Biochemist: A tryptophan sits on a helix of our target, an IclR family transcriptional regulator from Actinomycetes, with a tyrosine and several charged residues around it.

The target sequence is: MSDGPSSMVDRVVLILGVFERSGGRLTLGQISSRSGLPRTSVHRILQQLVSARWLQRSDNEYTLGLRMFEIGSLVVRRTRISDVARPFMQELCATTGQVVHLALLDERDVVYLEKIGGAFASTLPSRVGGRLPAHCTGVGKVLLAYSPRAVVDRYLEGGLCPRTRTSIGSADALEAAMVRIRNCGYSTESGEASPGVACVAAPILEFDSAVAAISVCGPQERIRVDELKYRVMWTAAEISRRLTATAHPLPA

The starting minibinder is: MKLSEVKEIKDAVEEIFFSLARAVASGRPGSSAESVESARELADELLELLDLLDRLEEELERLERRRR

Backbone model:
Amino acid sequence: MSDGPSSMVDRVVLILGVFERSGGRLTLGQISSRSGLPRTSVHRILQQLVSARWLQRSDNEYTLGLRMFEIGSLVVRRTRISDVARPFMQELCATTGQVVHLALLDERDVVYLEKIGGAFASTLPSRVGGRLPAHCTGVGKVLLAYSPRAVVDRYLEGGLCPRTRTSIGSADALEAAMVRIRNCGYSTESGEASPGVACVAAPILEFDSAVAAISVCGPQERIRVDELKYRVMWTAAEISRRLTATAHPLPA
Amino acid sequence: MKLSEVKEIKDAVEEIFFSLARAVASGRPGSSAESVESARELADELLELLDLLDRLEEELERLERRRR
């Protein structure tokens, strides 16, 4: 019988994964139960993580420490994309009145870098730093459509678990969606990530490869694809142009 | 003007818009700010034209339903 994770690093990763999934403040018991690790092992690791300021303890509860933010802030490329995109996203949000996302592809998920919107934003499952399966999202489908073939092949090998009844669930359906997206330059999804929600997304490109995607999301009855596709595609194009321009040294 | 002709014009204007967006997205480093601003102005004009064509299409559809 396997004894579970064999290294201290593996055990730390499991514990941090509990915070990633659960968020907020957690007790020793909750962390032990959700990580599958014995209480004594978890307690020792938590003491070390608090000492290193990776976690913070208040009373009998633990939260992520500021050290995690300090290290995460060194992800320069993701910060740069967000900084370039943010003014365009704000304009798109103001123009459309809907929630605007910026996301990138990591492994099998989109990771949200920015989320701008009003009251409806709080009802969406997305959050900055959060992940959703790529094949179930507008941003994910456009990122896959503009990814190298090897990336797509590896993604398909991992299977396509649907989140909703309308999520893509087969390789053939995803291939067909990617062909349509490459032909028209944008993706749509309606109810695939969350019932009642629709999105229009377009790729942000560097040298013909998608490095991120931008989307407009809202209630299905408010997302008029025929109008929004132009705005979303244009915004993506402007971000792509600006991102490339700021990446190169200016001539003297 | 016939409804089919309006639809054909809309398709052509839309393709011009998509081509412009692709050109902006793939612009070489060092492209002047003036050329990007001109492209943005053209995009705005194309969107206004598409909106007008949408309204014209709606009117022609309404008129064709009444003719029977």
């Amino acid at each position: 019988m396997s004894d579970g994770p064999s290294s201290m690093v593996d055990r730390v990763v499991l514990i941090l994964g509990v915070f990633e999934r659960s968020g907020g403040r957690l007790t020793l018991g909750q962390i032990s139960s959700r990580s599958g690790l014995p209480r004594t092992s978890v307690h020792r690791i938590l003491q070390q993580l608090v000492s290193a300021r990776w976690l913070q303890r208040s009373d009998n509860e633990y939260t992520l420490g500021l050290r995690m933010f300090e290290i995460g802030s060194l992800v320069v490329r993701r910060t740069r994309i967000s900084d370039v995109a943010r003014p365009f996203m704000q304009e798109l949000c103001a123009t459309t009145g809907q929630v605007v996302h910026l996301a990138l592809l990591d492994e099998r998920d989109v990771v949200y870098l920015e989320k701008i919107g009003g009251a409806f934003a709080s009802t969406l499952p997305s959050r900055v730093g959060g992940r959703l399966p790529a094949h179930c999202t507008g941003v994910g489908k456009v990122l896959l459509a503009y990814s190298p073939r090897a990336v797509v092949d590896r993604y398909l090998e991992g299977g396509l678990c649907p989140r909703t009844r309308t999520s893509i669930g087969s390789a053939d359906a995803l291939e067909a969606a990617m062909v349509r997206i490459r032909n028209c330059g944008y993706s749509t999804e309606s109810g695939e990530a969350s019932p009642g929600v629709a999105c229009v997304a377009a790729p942000i490109l560097e040298f013909d490869s998608a490095v991120a995607a931008i989307s407009v999301c809202g209630p299905q009855e408010r997302i008029r694809v025929d109008e929004l596709k132009y705005r979303v595609m244009w915004t993506a194009a402007e971000i792509s142009r600006r991102l490339t321009a700021t990446a190169h040294p200016l001539p003297a | 003007m016939k409804l089919s002709e309006v639809k054909e014009i809309k398709d052509a204007v839309e393709e011009i818009f998509f081509s412009l967006a692709r050109a902006v997205a793939s612009g070489r480093p060092g492209s002047s700010a003036e050329s990007v601003e001109s492209a943005r102005e053209l995009a705005d004009e194309l969107l206004e034209l598409l909106d007008l064509l949408d309204r014209l299409e709606e009117e022609l559809e309404r008129l064709e339903r009444r003719r029977r």

How do they meet?

Structural biologist: Every structure and binding effect I describe is computed, not measured at the bench. The binder has 68 residues, and all the higher numbers I mention belong to the target. Binder helix 1 lays F17, L20, A21 and V24 against that tryptophan, W234. Helix 2 adds A43 beside W234, with L47 and L50 against Y230. Each candidate is compared with the parent sequence, meaning the best design so far.

Biochemist: What does L47I do?

Structural biologist: It is predicted to bind more tightly, and becomes the parent sequence. Isoleucine keeps leucine's contact with Y230 and also reaches R231, which gains a salt bridge to binder D44. The different branching may fit better here, although binder F18 leaves Y230 and D54 comes near the like-charged D226.

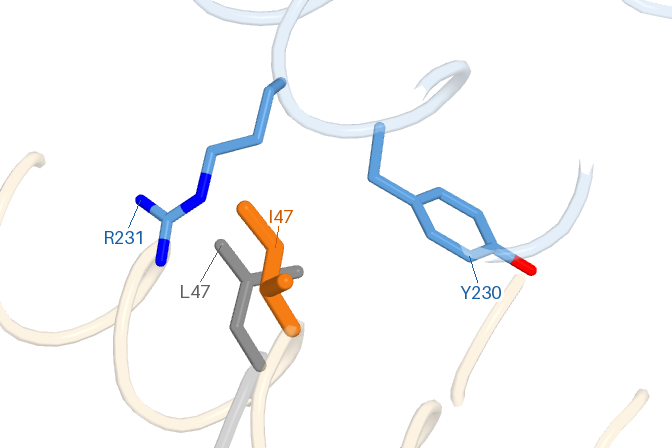
L47I beside target Y230 and R231, with the old side chain gray, the new one orange and target residues blue. The close-ups each come from a single predicted structure, whose polar contacts are dashed; only those that persist from model to model count as bonds in the text.

Biochemist: And G30I, in the loop?

Structural biologist: The modelled interaction is essentially unchanged. Glycine has no lasting contact, whereas I30 makes a backbone hydrogen bond to R241. That brings no evident benefit, so G30 stays.

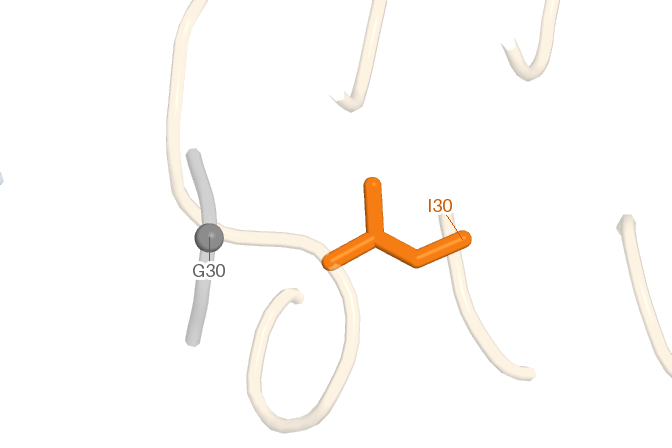
G30I, with the old binder laid onto the new pose and no target residue close enough to draw.

Biochemist: How about R40I, in helix 2?

Structural biologist: It underperforms in silico. Arginine forms salt bridges with target E91 and E238, while isoleucine only grazes W234 and E238. A short hydrocarbon probably cannot replace a long, positive side chain at this acidic spot.

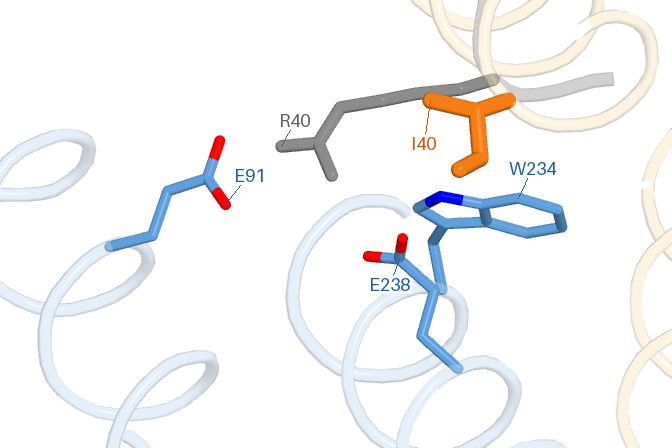
R40I with target E91, W234 and E238.

Biochemist: What happens with V24F+S38R?

Structural biologist: The modelled interaction gets stronger, and both swaps enter the parent sequence. Valine touches W234 and R241; phenylalanine also covers A237 and E238 and makes a backbone hydrogen bond to R241. Binder P29 gains one too, though V36 leaves R241 and R40 loses E91. Position 38 has no steady target contact before or after, so the ring is the likelier cause, but this pair cannot establish that.

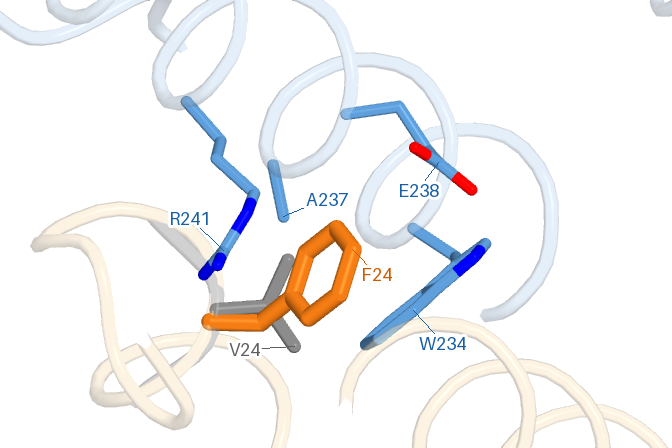
V24F among target W234, A237, E238 and R241.

Biochemist: And A25W, next door in helix 1?

Structural biologist: That candidate is predicted to bind more weakly. Alanine rests against A237. Tryptophan also reaches L205 and S240, but the backbone bond between P29 and R241 disappears. Its bulk may displace the binder's loop.

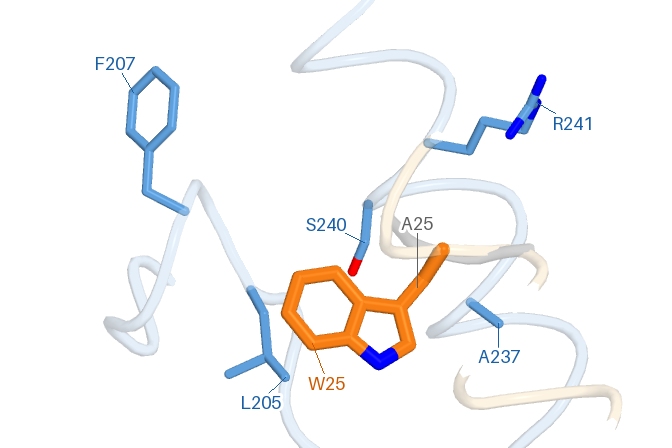
A25W with target L205, F207, A237, S240 and R241.

Biochemist: What about P29I+A43D?

Structural biologist: It underperforms in silico by a wide margin. I29 preserves the loop's backbone bond to R241. D43 still touches W234 and adds a hydrogen bond to it, but the D44 bridge to R231 is lost. I suspect the cost of burying a charge beside the tryptophan, though neither swap is isolated.

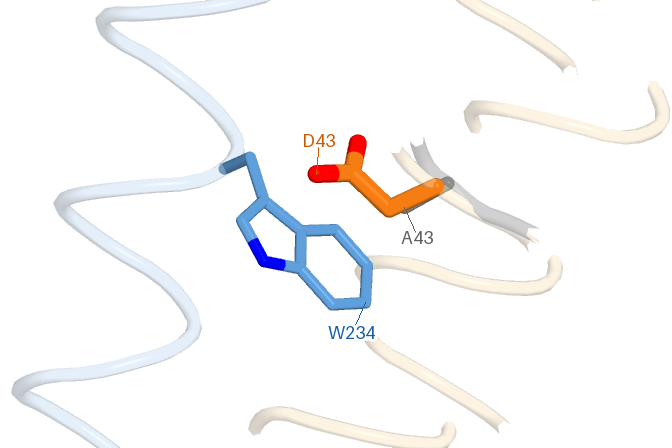
A43D beside target W234.

Biochemist: How does F17I+A43G fare?

Structural biologist: The modelled interaction gets much weaker. F17 spans Y230 and W234, whereas isoleucine holds only Y230, and G43 scarcely reaches W234. Binder D44 and I47 pick up contacts with W234, but E14 loses its hydrogen bond to Y230, and F24 and P29 lose theirs to R241. Together, the smaller residues seem to loosen the tryptophan's seat.

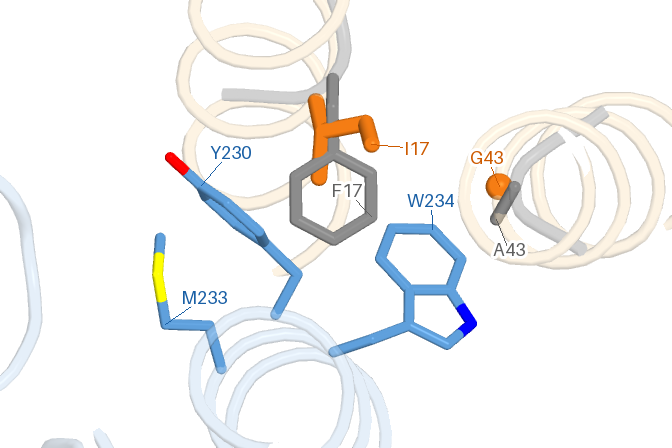
F17I+A43G with target Y230, M233 and W234.

Biochemist: What does F24V show?

Structural biologist: Predicted binding is weaker. Valine retains W234 and R241 but gives up A237 and E238, and both backbone bonds to R241 go, even as V36 returns to it. Because R38 is still present, this isolates the benefit of phenylalanine.

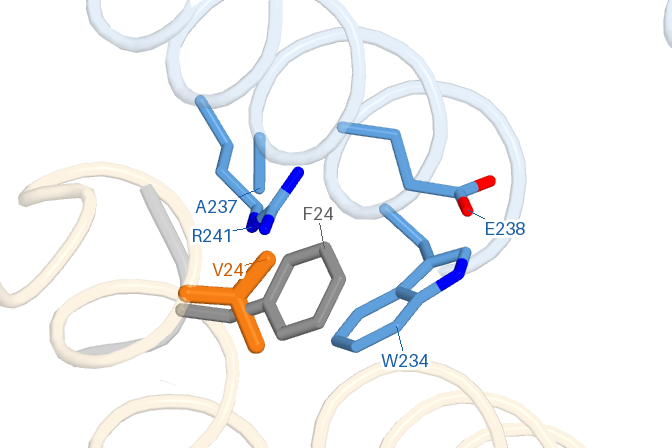
F24V with target W234, A237, E238 and R241.

Biochemist: And F24N?

Structural biologist: It is predicted to bind far more weakly. Asparagine touches only W234, and the backbone bonds to R241 vanish again. A small polar amide is presumably a poor substitute for a broad, nonpolar ring.

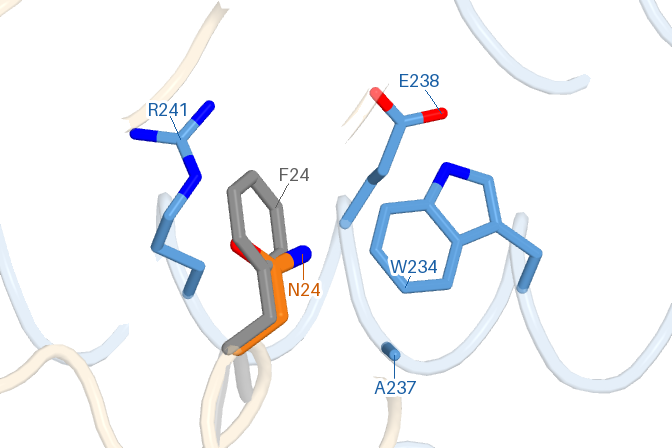
F24N beside target W234, A237, E238 and R241.

Biochemist: What comes of F17D+A39M?

Structural biologist: It underperforms severely in silico. In the parent sequence, F17 lies against Y230 and W234, while A39 in helix 2 just brushes W234. The candidate cannot be placed reliably on the target, so its contacts are unknown. Putting a charge against those rings is a plausible cause, but methionine may contribute.

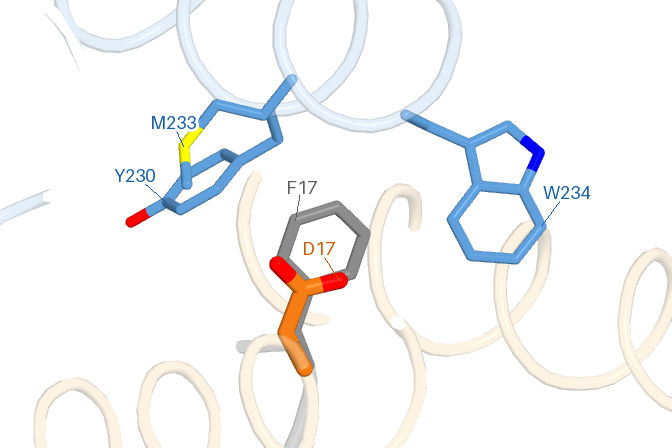
F17D laid onto the earlier design's pose, with target Y230, M233 and W234.

Biochemist: What does F24R do?

Structural biologist: The modelled interaction gets far weaker. Arginine still touches W234, A237 and R241, and even forms a salt bridge with E238. However, it brings positive charge close to R241, and the backbone bonds there are lost. Those costs apparently outweigh the new bridge.

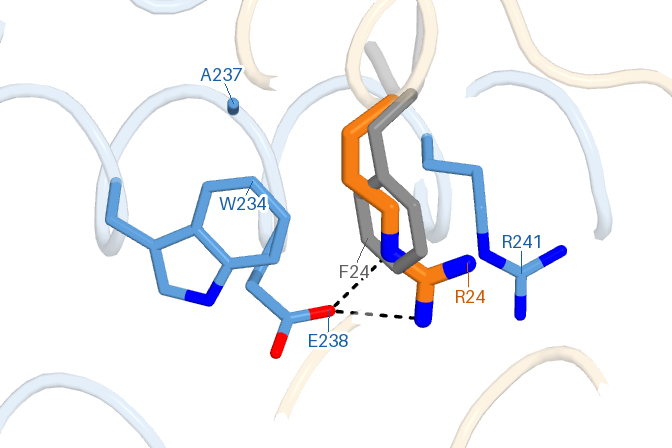
F24R among target W234, A237, E238 and R241.

Biochemist: And F24E+A43K?

Structural biologist: Much weaker binding is predicted, with no trustworthy arrangement of the complex. F24 and A43 both lie against W234 in the parent sequence. Charging both probably spoils that nonpolar surface, although I cannot divide the blame.

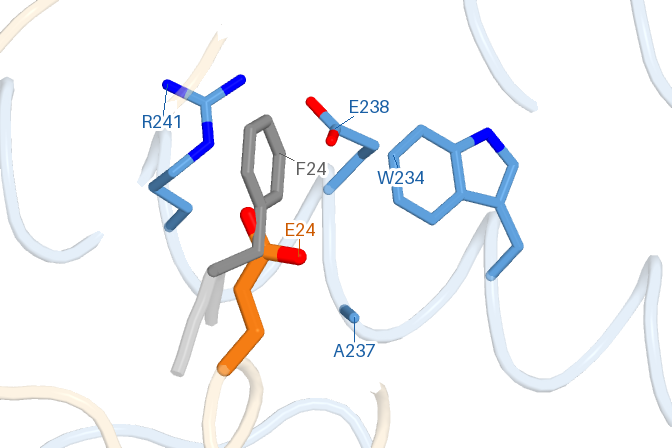
F24E with target W234, A237, E238 and R241.

Biochemist: How about D54N, further along helix 2?

Structural biologist: It outperforms the parent sequence in silico and replaces it. Aspartate hardly contacts target D226, whereas asparagine hydrogen-bonds to its backbone. The salt bridge with R231 also passes from binder D44 to D51. An amide can donate a hydrogen bond and avoids pairing two acids, which likely explains the gain.

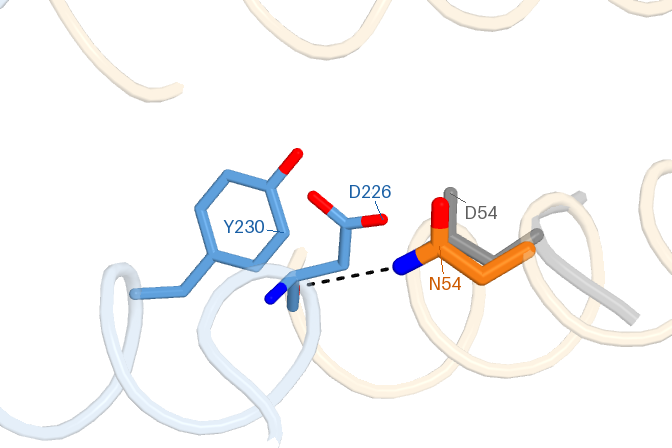
D54N with target D226 and Y230.

Biochemist: What happens with A25D?

Structural biologist: It is predicted to bind more weakly. Aspartate touches A237 just as alanine does, so the contacts do not explain this. Stripping water from a carboxylate that has no partner may be the cost.

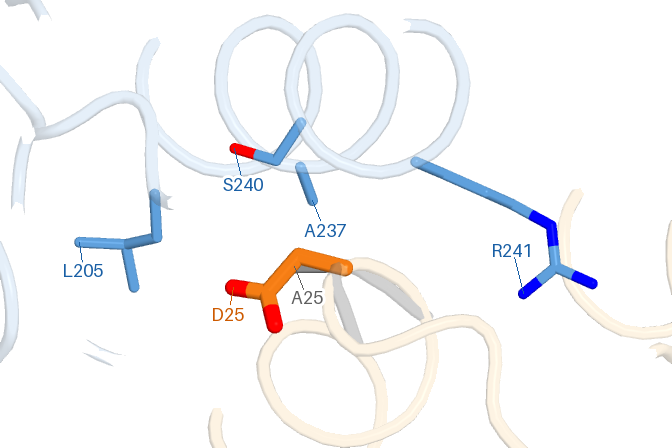
A25D with target L205, A237, S240 and R241.

Biochemist: And A43T?

Structural biologist: The modelled interaction gets weaker. Threonine keeps alanine's contact with W234, but binder L20 loses its own. Even a modestly larger side chain may disturb how the helices close around that ring.

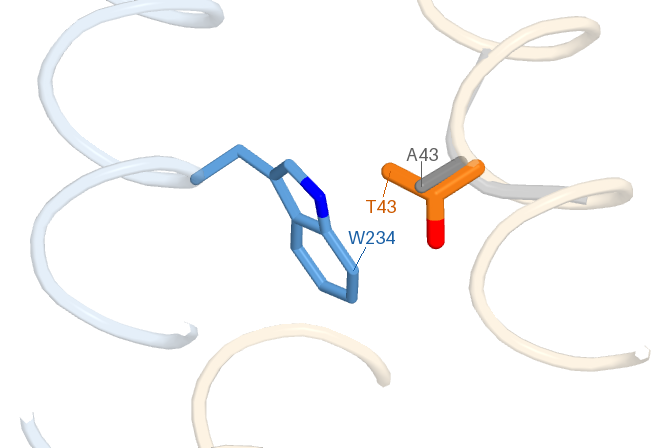
A43T beside target W234.

Biochemist: How does F24W+A43G compare?

Structural biologist: It underperforms in silico. W24 covers the same target residues as phenylalanine, but trades the backbone bond to R241 for a hydrogen bond to E238. Glycine nearly loses touch with W234, while I47 gains contact there. The larger ring, the missing methyl or both could be responsible.

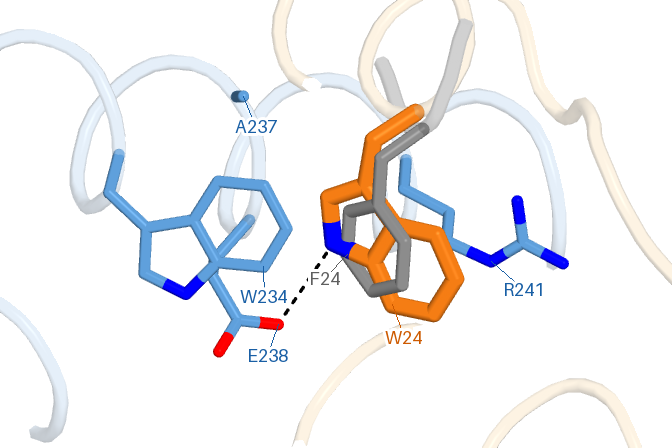
F24W among target W234, A237, E238 and R241.

Biochemist: What about P29M?

Structural biologist: Predicted binding stays about the same, so proline remains. Methionine loses the loop residue's backbone bond to R241 and finds no stable contact. That bond alone therefore seems dispensable, which cautions against blaming its loss for the A25W result.

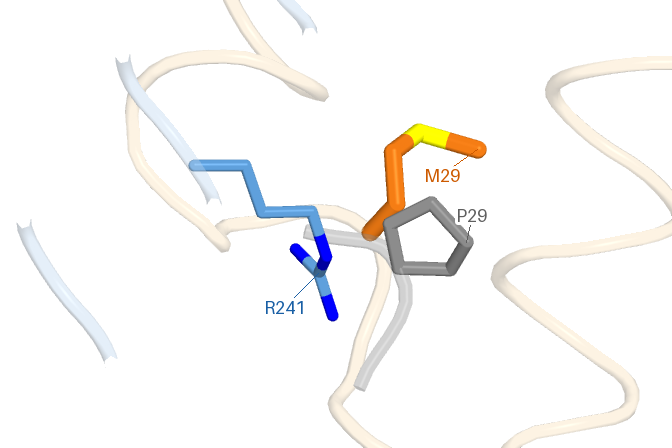
P29M beside target R241.

Biochemist: Which design comes out best overall?

Structural biologist: The one carrying V24F+S38R+L47I+D54N. It is predicted to bind far more tightly than the starting design, and its interface is modelled with confidence.

Its sequence is: MKLSEVKEIKDAVEEIFFSLARAFASGRPGSSAESVERARELADELIELLDLLNRLEEELERLERRRR

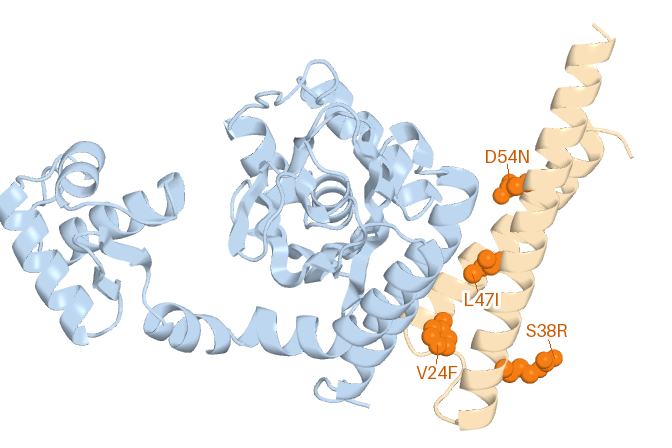
The whole final complex, with the target pale blue, the binder pale orange and side chains that differ from the start as orange spheres.

Biochemist: So what does this target want from a binder?

Structural biologist: The predictions favor a close, nonpolar fit around target W234 and Y230. Binder F17 spans both rings, L20 and A21 flank W234, and F18, I47 and L50 meet Y230. Position 24 does best with phenylalanine, which extends across A237, E238 and R241. Isoleucine is preferred to leucine at 47, and alanine leads among the residues tried at 25 and 43.

Around that core, they favor complementary polar groups: binder E14 with K229, R40 with E238, D51 with R231, E58 with R224, and a neutral amide at 54 for the backbone of D226. They argue against small or charged residues at 24, bulk or acid at 25, enlarging 43 and removing the charge at 40. Replacing F17 or putting glycine at 43 also looks risky, though that evidence comes only from paired swaps.